Mutating a nanobody against a LysR family regulator

The target is a LysR family transcriptional regulator from Leuconostoc mesenteroides: MEIKQLEYFVTAHNCGSLSKAAAKLFTTQPNVSRVIKLFEQELGSPLFERTSKGLKLTAYGKSIYSYAKKF

The starting nanobody, numbered sequentially rather than by an antibody scheme, is: QVKLEESGGGSVQAGGSLRLSCAASGHISSFASIGWFRQVPGKEREGVARIFTRIGIPWYADSVRDRFTISQDNAKNTVYLQMNSLKLEDTAIYYCTLTERPGRFSEENVSVWGQGTQVTVSS

The predicted pose of the binder on its target:
Amino acid sequence: MEIKQLEYFVTAHNCGSLSKAAAKLFTTQPNVSRVIKLFEQELGSPLFERTSKGLKLTAYGKSIYSYAKKF
Amino acid sequence: QVKLEESGGGSVQAGGSLRLSCAASGHISSFASIGWFRQVPGKEREGVARIFTRIGIPWYADSVRDRFTISQDNAKNTVYLQMNSLKLEDTAIYYCTLTERPGRFSEENVSVWGQGTQVTVSS
Repeated sequence: MEIKQLEYFVTAHNCGSLSKAAAKLFTTQPNVSRVIKLFEQELGSPLFERTSKGLKLTAYGKSIYSYAKKF
Repeated sequence: QVKLEESGGGSVQAGGSLRLSCAASGHISSFASIGWFRQVPGKEREGVARIFTRIGIPWYADSVRDRFTISQDNAKNTVYLQMNSLKLEDTAIYYCTLTERPGRFSEENVSVWGQGTQVTVSS
């Protein structure tokens, strides 16, 4: 579990899409998706809901995002 | 081998506060979390809260999220559970736990169990 995973999570929420987050992080959308999925597996809870309208935080995702904004 | 030393607990009137402490000694992994389960006699143990000690991310059960706060000291060896606004239904034996595997906060993922500490909330 690394600080990089938190950065990818925050960037994905702030951008509203994995593709835009990948561009900002200078990487690919599949890599952003993989890093976030690994982070969710390590935490034991999903951070995003997968919707047709885009990324939406779960309740746990909201609390992690609030924690992360303190940095 | 990691050992857990628990402290805190006791009796308090409803609306009061208690603080539990758990000191871990030994090597812990980058996935490690320290937290608490609780058990009302005759019922299954339930996860209350945990903290992923490497990066300090907390998790809370819905029933305690606004009332309990989990934190760790600067050395990341001692974890605290501050329990505020205690209710009668919070009465239970509280077990400090170590998890060293990724996954949900569930009994099958616990590596080490503490001895348990009675918390009693009275009206």

All structures and outcomes here are computed predictions, judged at the binding interface, and none is measured.

Is P102L, which replaces a CDR3 proline that only grazes target Q41 and E42, a predicted binding upgrade over the starting nanobody? No, it is a large downgrade. The variant cannot be placed reliably on the target. Since the proline touches so little, its value may lie in the way its ring restrains the loop. The starting sequence remains the working design.

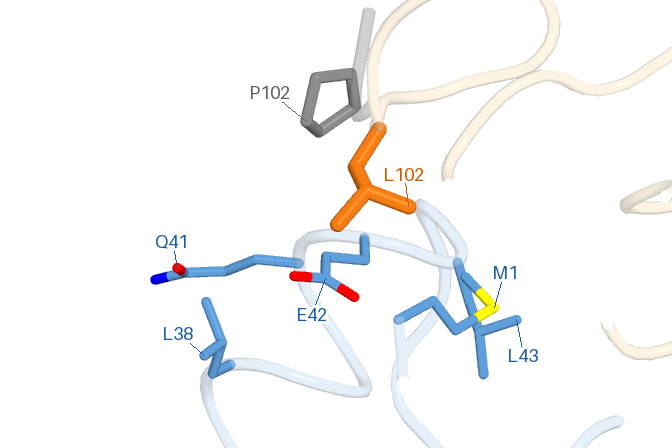
P102L is overlaid on the earlier pose, with the old side chain gray, the new one orange and target residues, including Q41 and E42, blue. The close-ups each come from a single predicted structure, whose polar contacts are dashed; only those that persist from model to model count as bonds in the text.

In the binder's CDR2, R50 hydrogen bonds to the backbone of target L43. Is R50F one to keep or toss? Toss it, as predicted binding worsens sharply. No convincing complex forms in the prediction, plausibly because a phenyl ring has no donor to replace that bond.

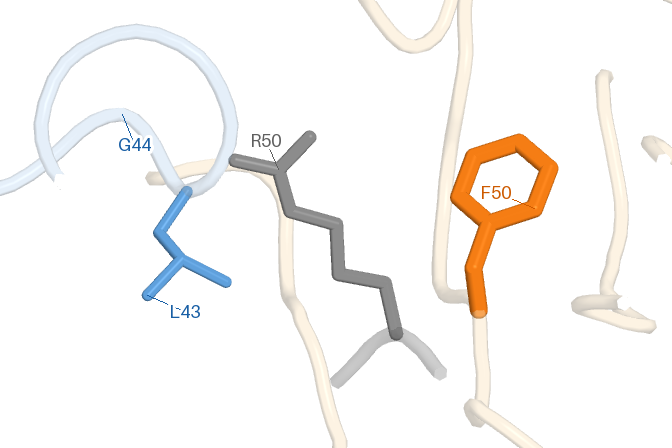
R50F is shown beside target L43 and G44.

Also in CDR2, I55 rests against target M1 and hydrogen bonds through its backbone to target Y67. Does I55F give better predicted affinity than the working design? Yes, and the mutation is carried forward. F55 lies against target M1, E2, I3, L6 and F71. The larger ring probably fills this mostly hydrophobic patch well enough to outweigh losing both the hydrogen bond and the contact between binder I57 and target Y67.

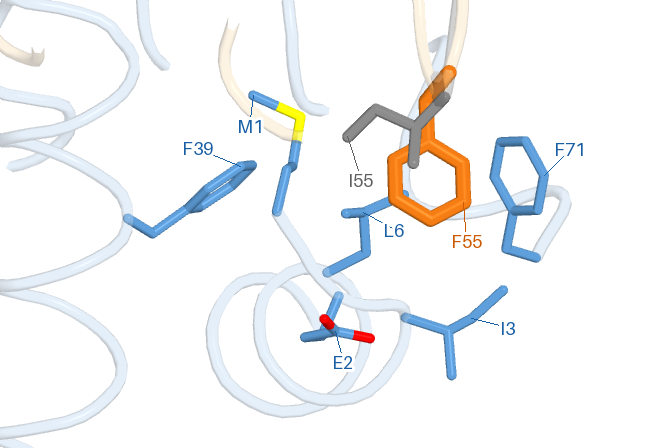
I55F is shown among target M1, E2, I3, L6, F39 and F71.

F52 in CDR2 now sits against target M1, E42 and L43. Is modelled binding worse or better with F52I? Much worse, with no dependable placement on the target. Isoleucine is also hydrophobic, so the size and flat shape of the ring seem to matter.

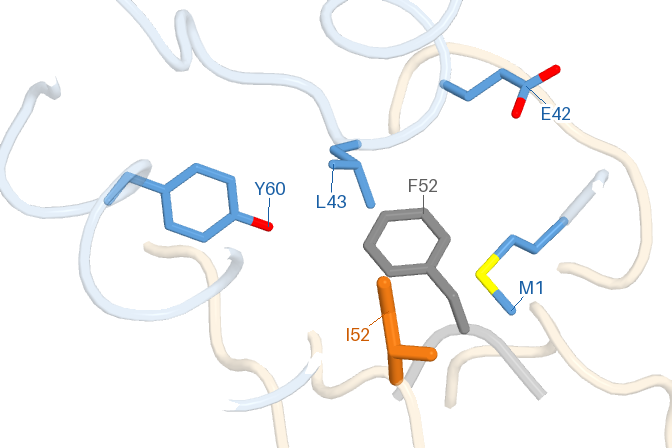
F52I is shown with target M1, E42, L43 and Y60.

R54 in CDR2 hydrogen bonds to the backbone of target M1 and forms a salt bridge with target E2. Is R54F an upgrade for predicted binding? No, it is a steep downgrade. The binding mode becomes uncertain, probably because phenylalanine can make neither polar interaction.

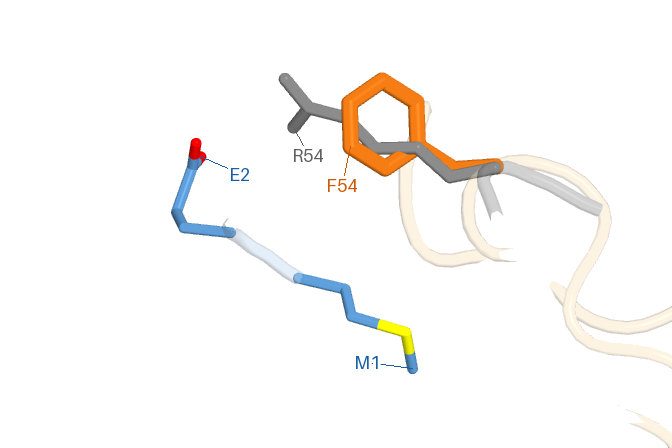
R54F is overlaid on the earlier pose near target M1 and E2.

G103 in CDR3 shares a backbone-to-backbone hydrogen bond with target Q41. Should G103L be kept or tossed? Tossed, because computed binding is far worse. No reliable complex emerges. Glycine allows close approaches and backbone angles that leucine does not, and the bond may depend on either.

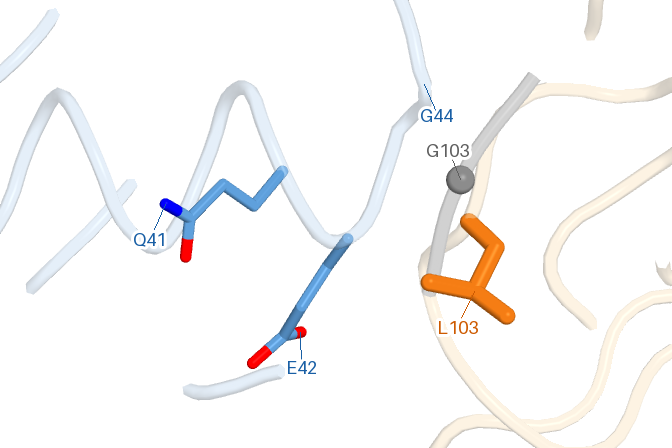
G103L is overlaid on the earlier pose near target Q41, E42 and G44.

Does P102I, at the CDR3 proline that brushes target Q41 and E42, give better expected affinity? No, far poorer. As with leucine, the nanobody has no clear position on the target. Both results suggest that extra hydrophobic bulk cannot replace proline's control of the loop.

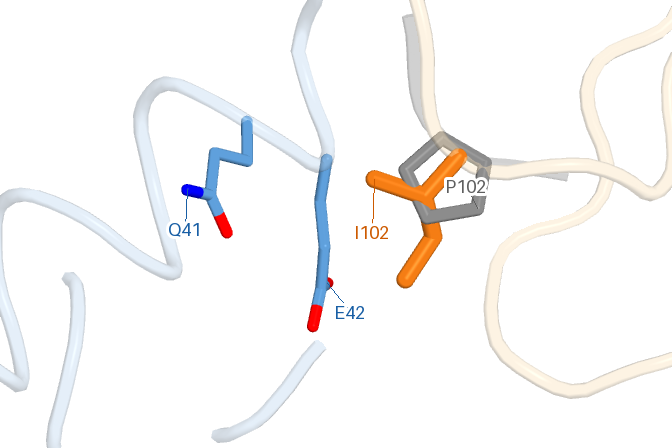
P102I is overlaid on the earlier pose beside target Q41 and E42.

F55Y adds a hydroxyl to the CDR2 ring that touches target M1, E2, I3, L6 and F71. Is predicted binding worse or better? Worse, so F55 stays. Y55 keeps those neighbours and adds a hydrogen bond to the backbone of target I3, while binder I57 gains contact with target M1. These contacts do not explain the decline. One possibility is that stripping water from the hydroxyl costs more than the new bond repays.

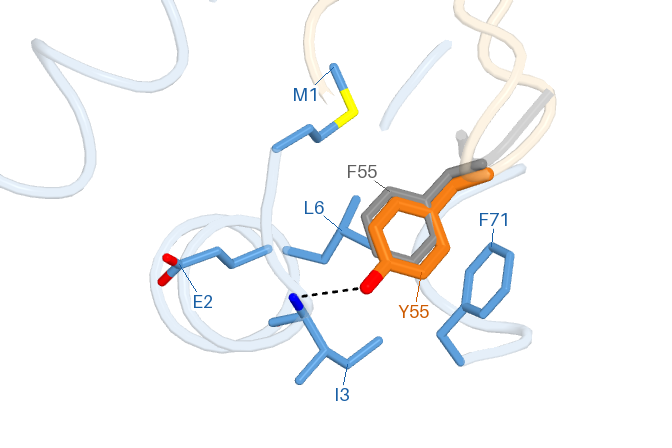
F55Y is shown among target M1, E2, I3, L6 and F71.

G103K puts a long, charged side chain on the CDR3 residue whose backbone bonds to that of target Q41. Is it an upgrade for modelled binding? No, it is a large downgrade, and the arrangement of the complex is unclear. Lysine and leucine fare alike despite their different polarity, which points to a need for glycine's smallness or flexibility.

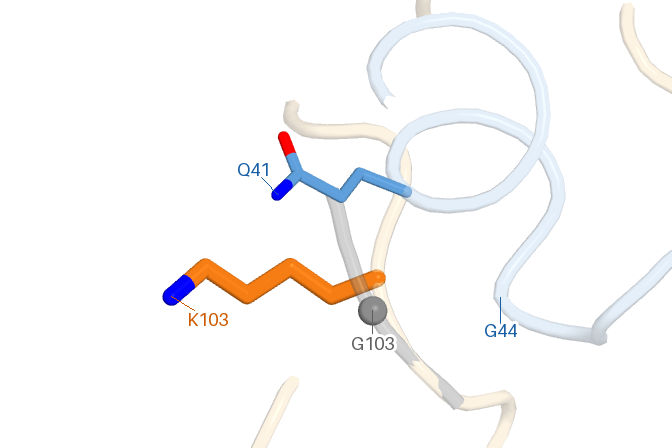
G103K is overlaid on the earlier pose near target Q41 and G44.

P58 in CDR2 leans on target Y67, and its backbone hydrogen bonds to target Y60. Keep or toss P58F? Toss it, since predicted binding falls steeply. The variant finds no trustworthy fit. Proline may hold the backbone in position for that bond, which phenylalanine would do less well.

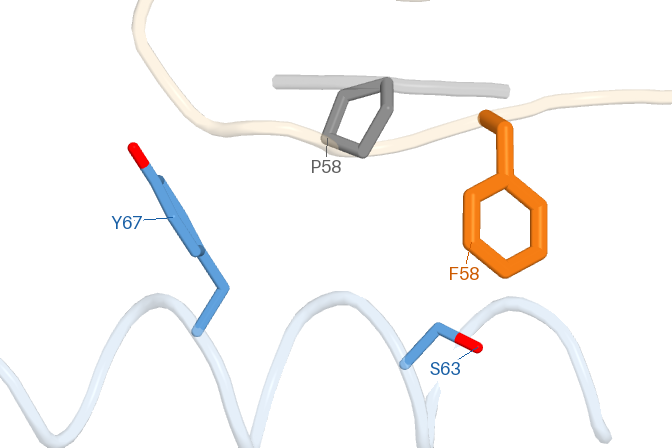
P58F is shown beside target S63 and Y67.

R54Y replaces the CDR2 arginine that engages target E2 and the backbone of target M1. Does it improve computed affinity? No, it leaves it much poorer, with no well-defined complex. Tyrosine can donate a hydrogen bond, but it apparently cannot stand in for arginine's charge and flexible reach.

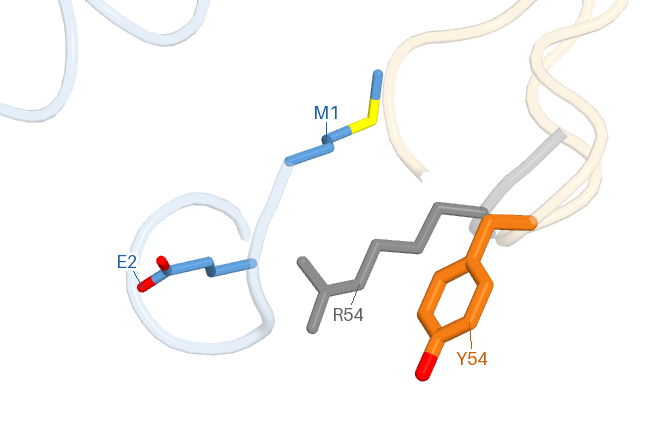
R54Y is shown with target M1 and E2.

F52W enlarges the CDR2 ring that lies against target M1, E42 and L43. Is binding predicted to be worse or better? Far worse. The nanobody cannot be positioned with confidence. With both the smaller isoleucine and the larger tryptophan disfavored, this site seems closely matched to phenylalanine.

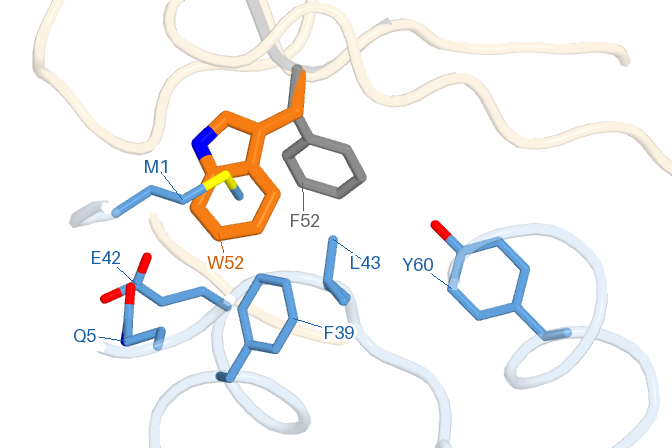
F52W is overlaid on the earlier pose among target M1, Q5, F39, E42, L43 and Y60.

R104 in CDR3 makes only glancing contact with target G44. Is R104T an upgrade for predicted binding? No, it is a sideways move, and the working design keeps arginine. Threonine skims the same residue, which suggests that neither length nor charge contributes much here.

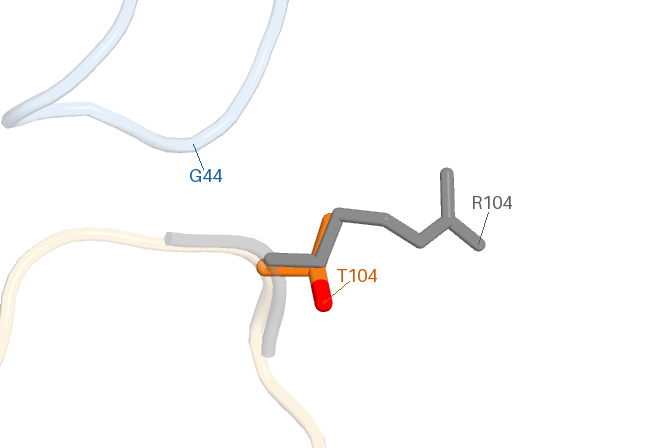
R104T is shown beside target G44.

R54H puts an imidazole in place of the CDR2 arginine that bonds to the target's M1 backbone and E2 side chain. Keep or toss? Toss, as modelled binding is much weaker. No credible pose results. Histidine is shorter and mostly uncharged at neutral pH, so, like phenylalanine and tyrosine, it probably forfeits the salt bridge.

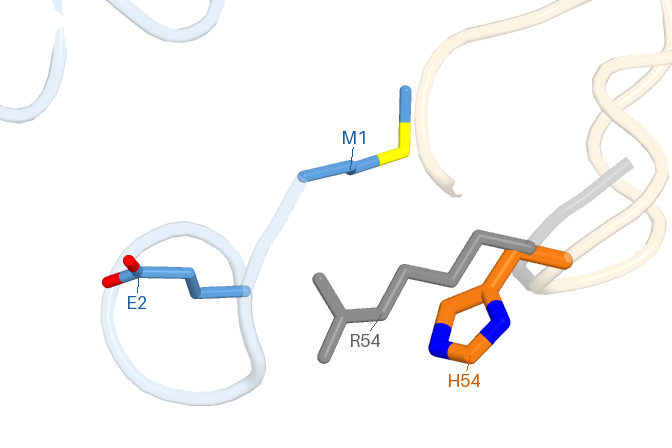
R54H is shown with target M1 and E2.

P58V replaces the CDR2 proline that touches target Y67 and bonds through its backbone to target Y60. Does it give better expected affinity? No, far poorer, and the binder's placement becomes doubtful. Valine is close to proline in size yet fares like phenylalanine, so losing the backbone restraint is a likelier cause than crowding.

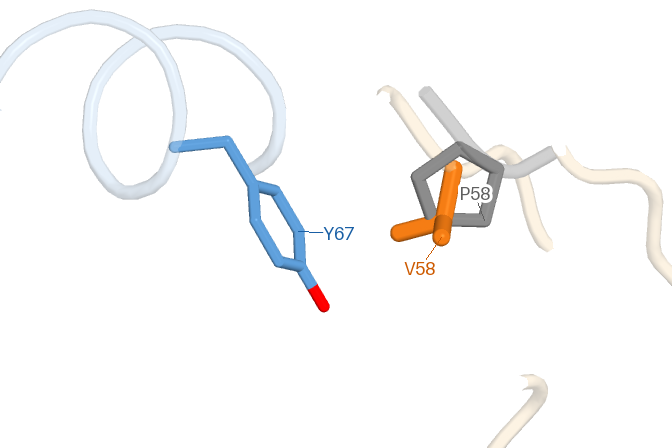
P58V is shown beside target Y67.

R50E reverses the charge of the CDR2 residue that hydrogen bonds to the backbone of target L43. Is computed binding worse or better? Much worse, without a reliable bound structure. Glutamate, like phenylalanine, cannot donate a hydrogen bond to a backbone carbonyl, which could account for both results.

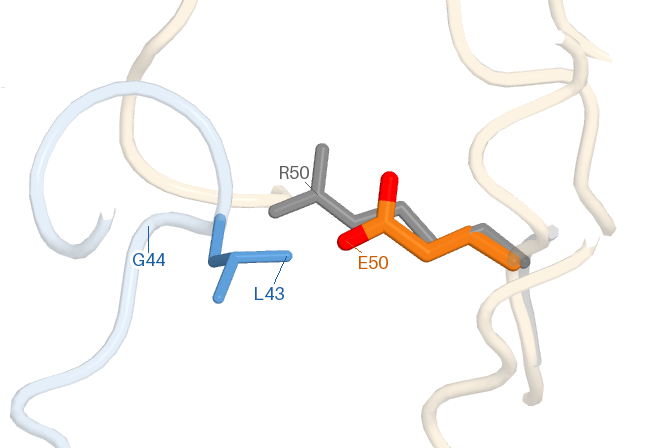
R50E is overlaid on the earlier pose near target L43 and G44.

F31 in CDR1 rests on target E42. Is F31I an upgrade over the working design for predicted binding? Yes, and it is carried forward. I31 keeps that contact and also reaches target M1, while binder P102 settles more closely against target E42. The compact, branched side chain may let the loops sit more snugly on the target.

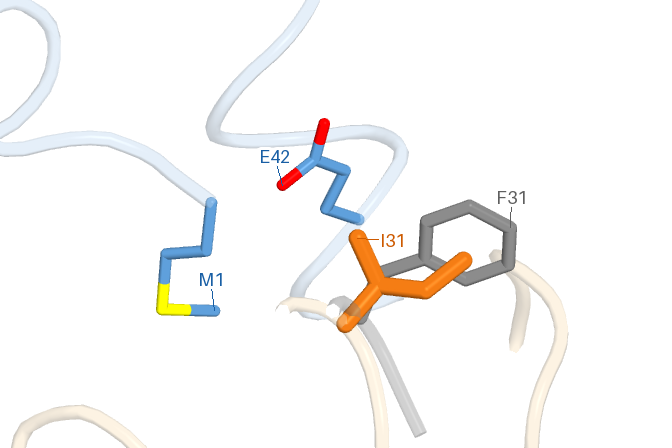
F31I is shown with target M1 and E42.

The best design overall is F31I/I55F, which is predicted to bind far better than the start, with moderate confidence in its modelled interface. Its sequence is: QVKLEESGGGSVQAGGSLRLSCAASGHISSIASIGWFRQVPGKEREGVARIFTRFGIPWYADSVRDRFTISQDNAKNTVYLQMNSLKLEDTAIYYCTLTERPGRFSEENVSVWGQGTQVTVSS

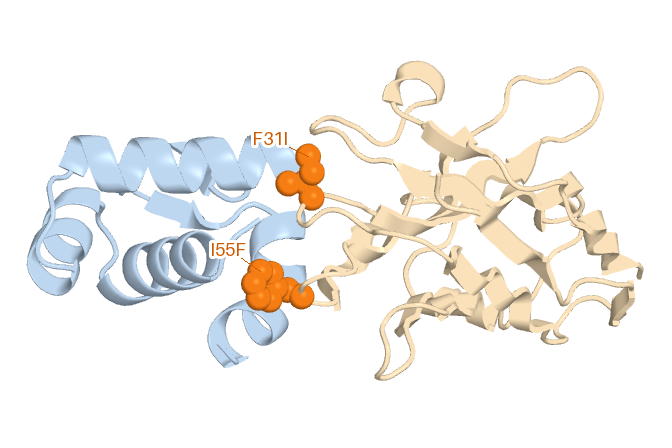
The whole final complex shows the target in pale blue, the binder in pale orange and the side chains changed by F31I/I55F as orange spheres.

The predictions favor an interface carried mainly by CDR2, with well-fitted hydrophobic side chains around the target's N terminus. At binder position 55, phenylalanine suits the patch around target I3, L6 and F71 better than isoleucine or tyrosine does. Beside target M1 and E42, the preferred binder residues are phenylalanine at 52 and isoleucine at 31. Binder I57 covers target F39, L43 and I64, binder W59 meets target Y60, and binder S30 hydrogen bonds to the backbone of target M1, though no variant tests these positions.

They also favor arginine at binder positions 50 and 54, for hydrogen bonds to the target backbone and, at 54, a salt bridge to target E2. Binder P58, P102 and G103 are best retained, probably for the shapes they give the loops, whereas position 104 accepts arginine or threonine. The changes to avoid, on these predictions, are aromatic replacements for R50 or R54, a negative charge at 50, a smaller or larger side chain at 52, a hydroxyl on the ring at 55, and the loss of those prolines or that glycine.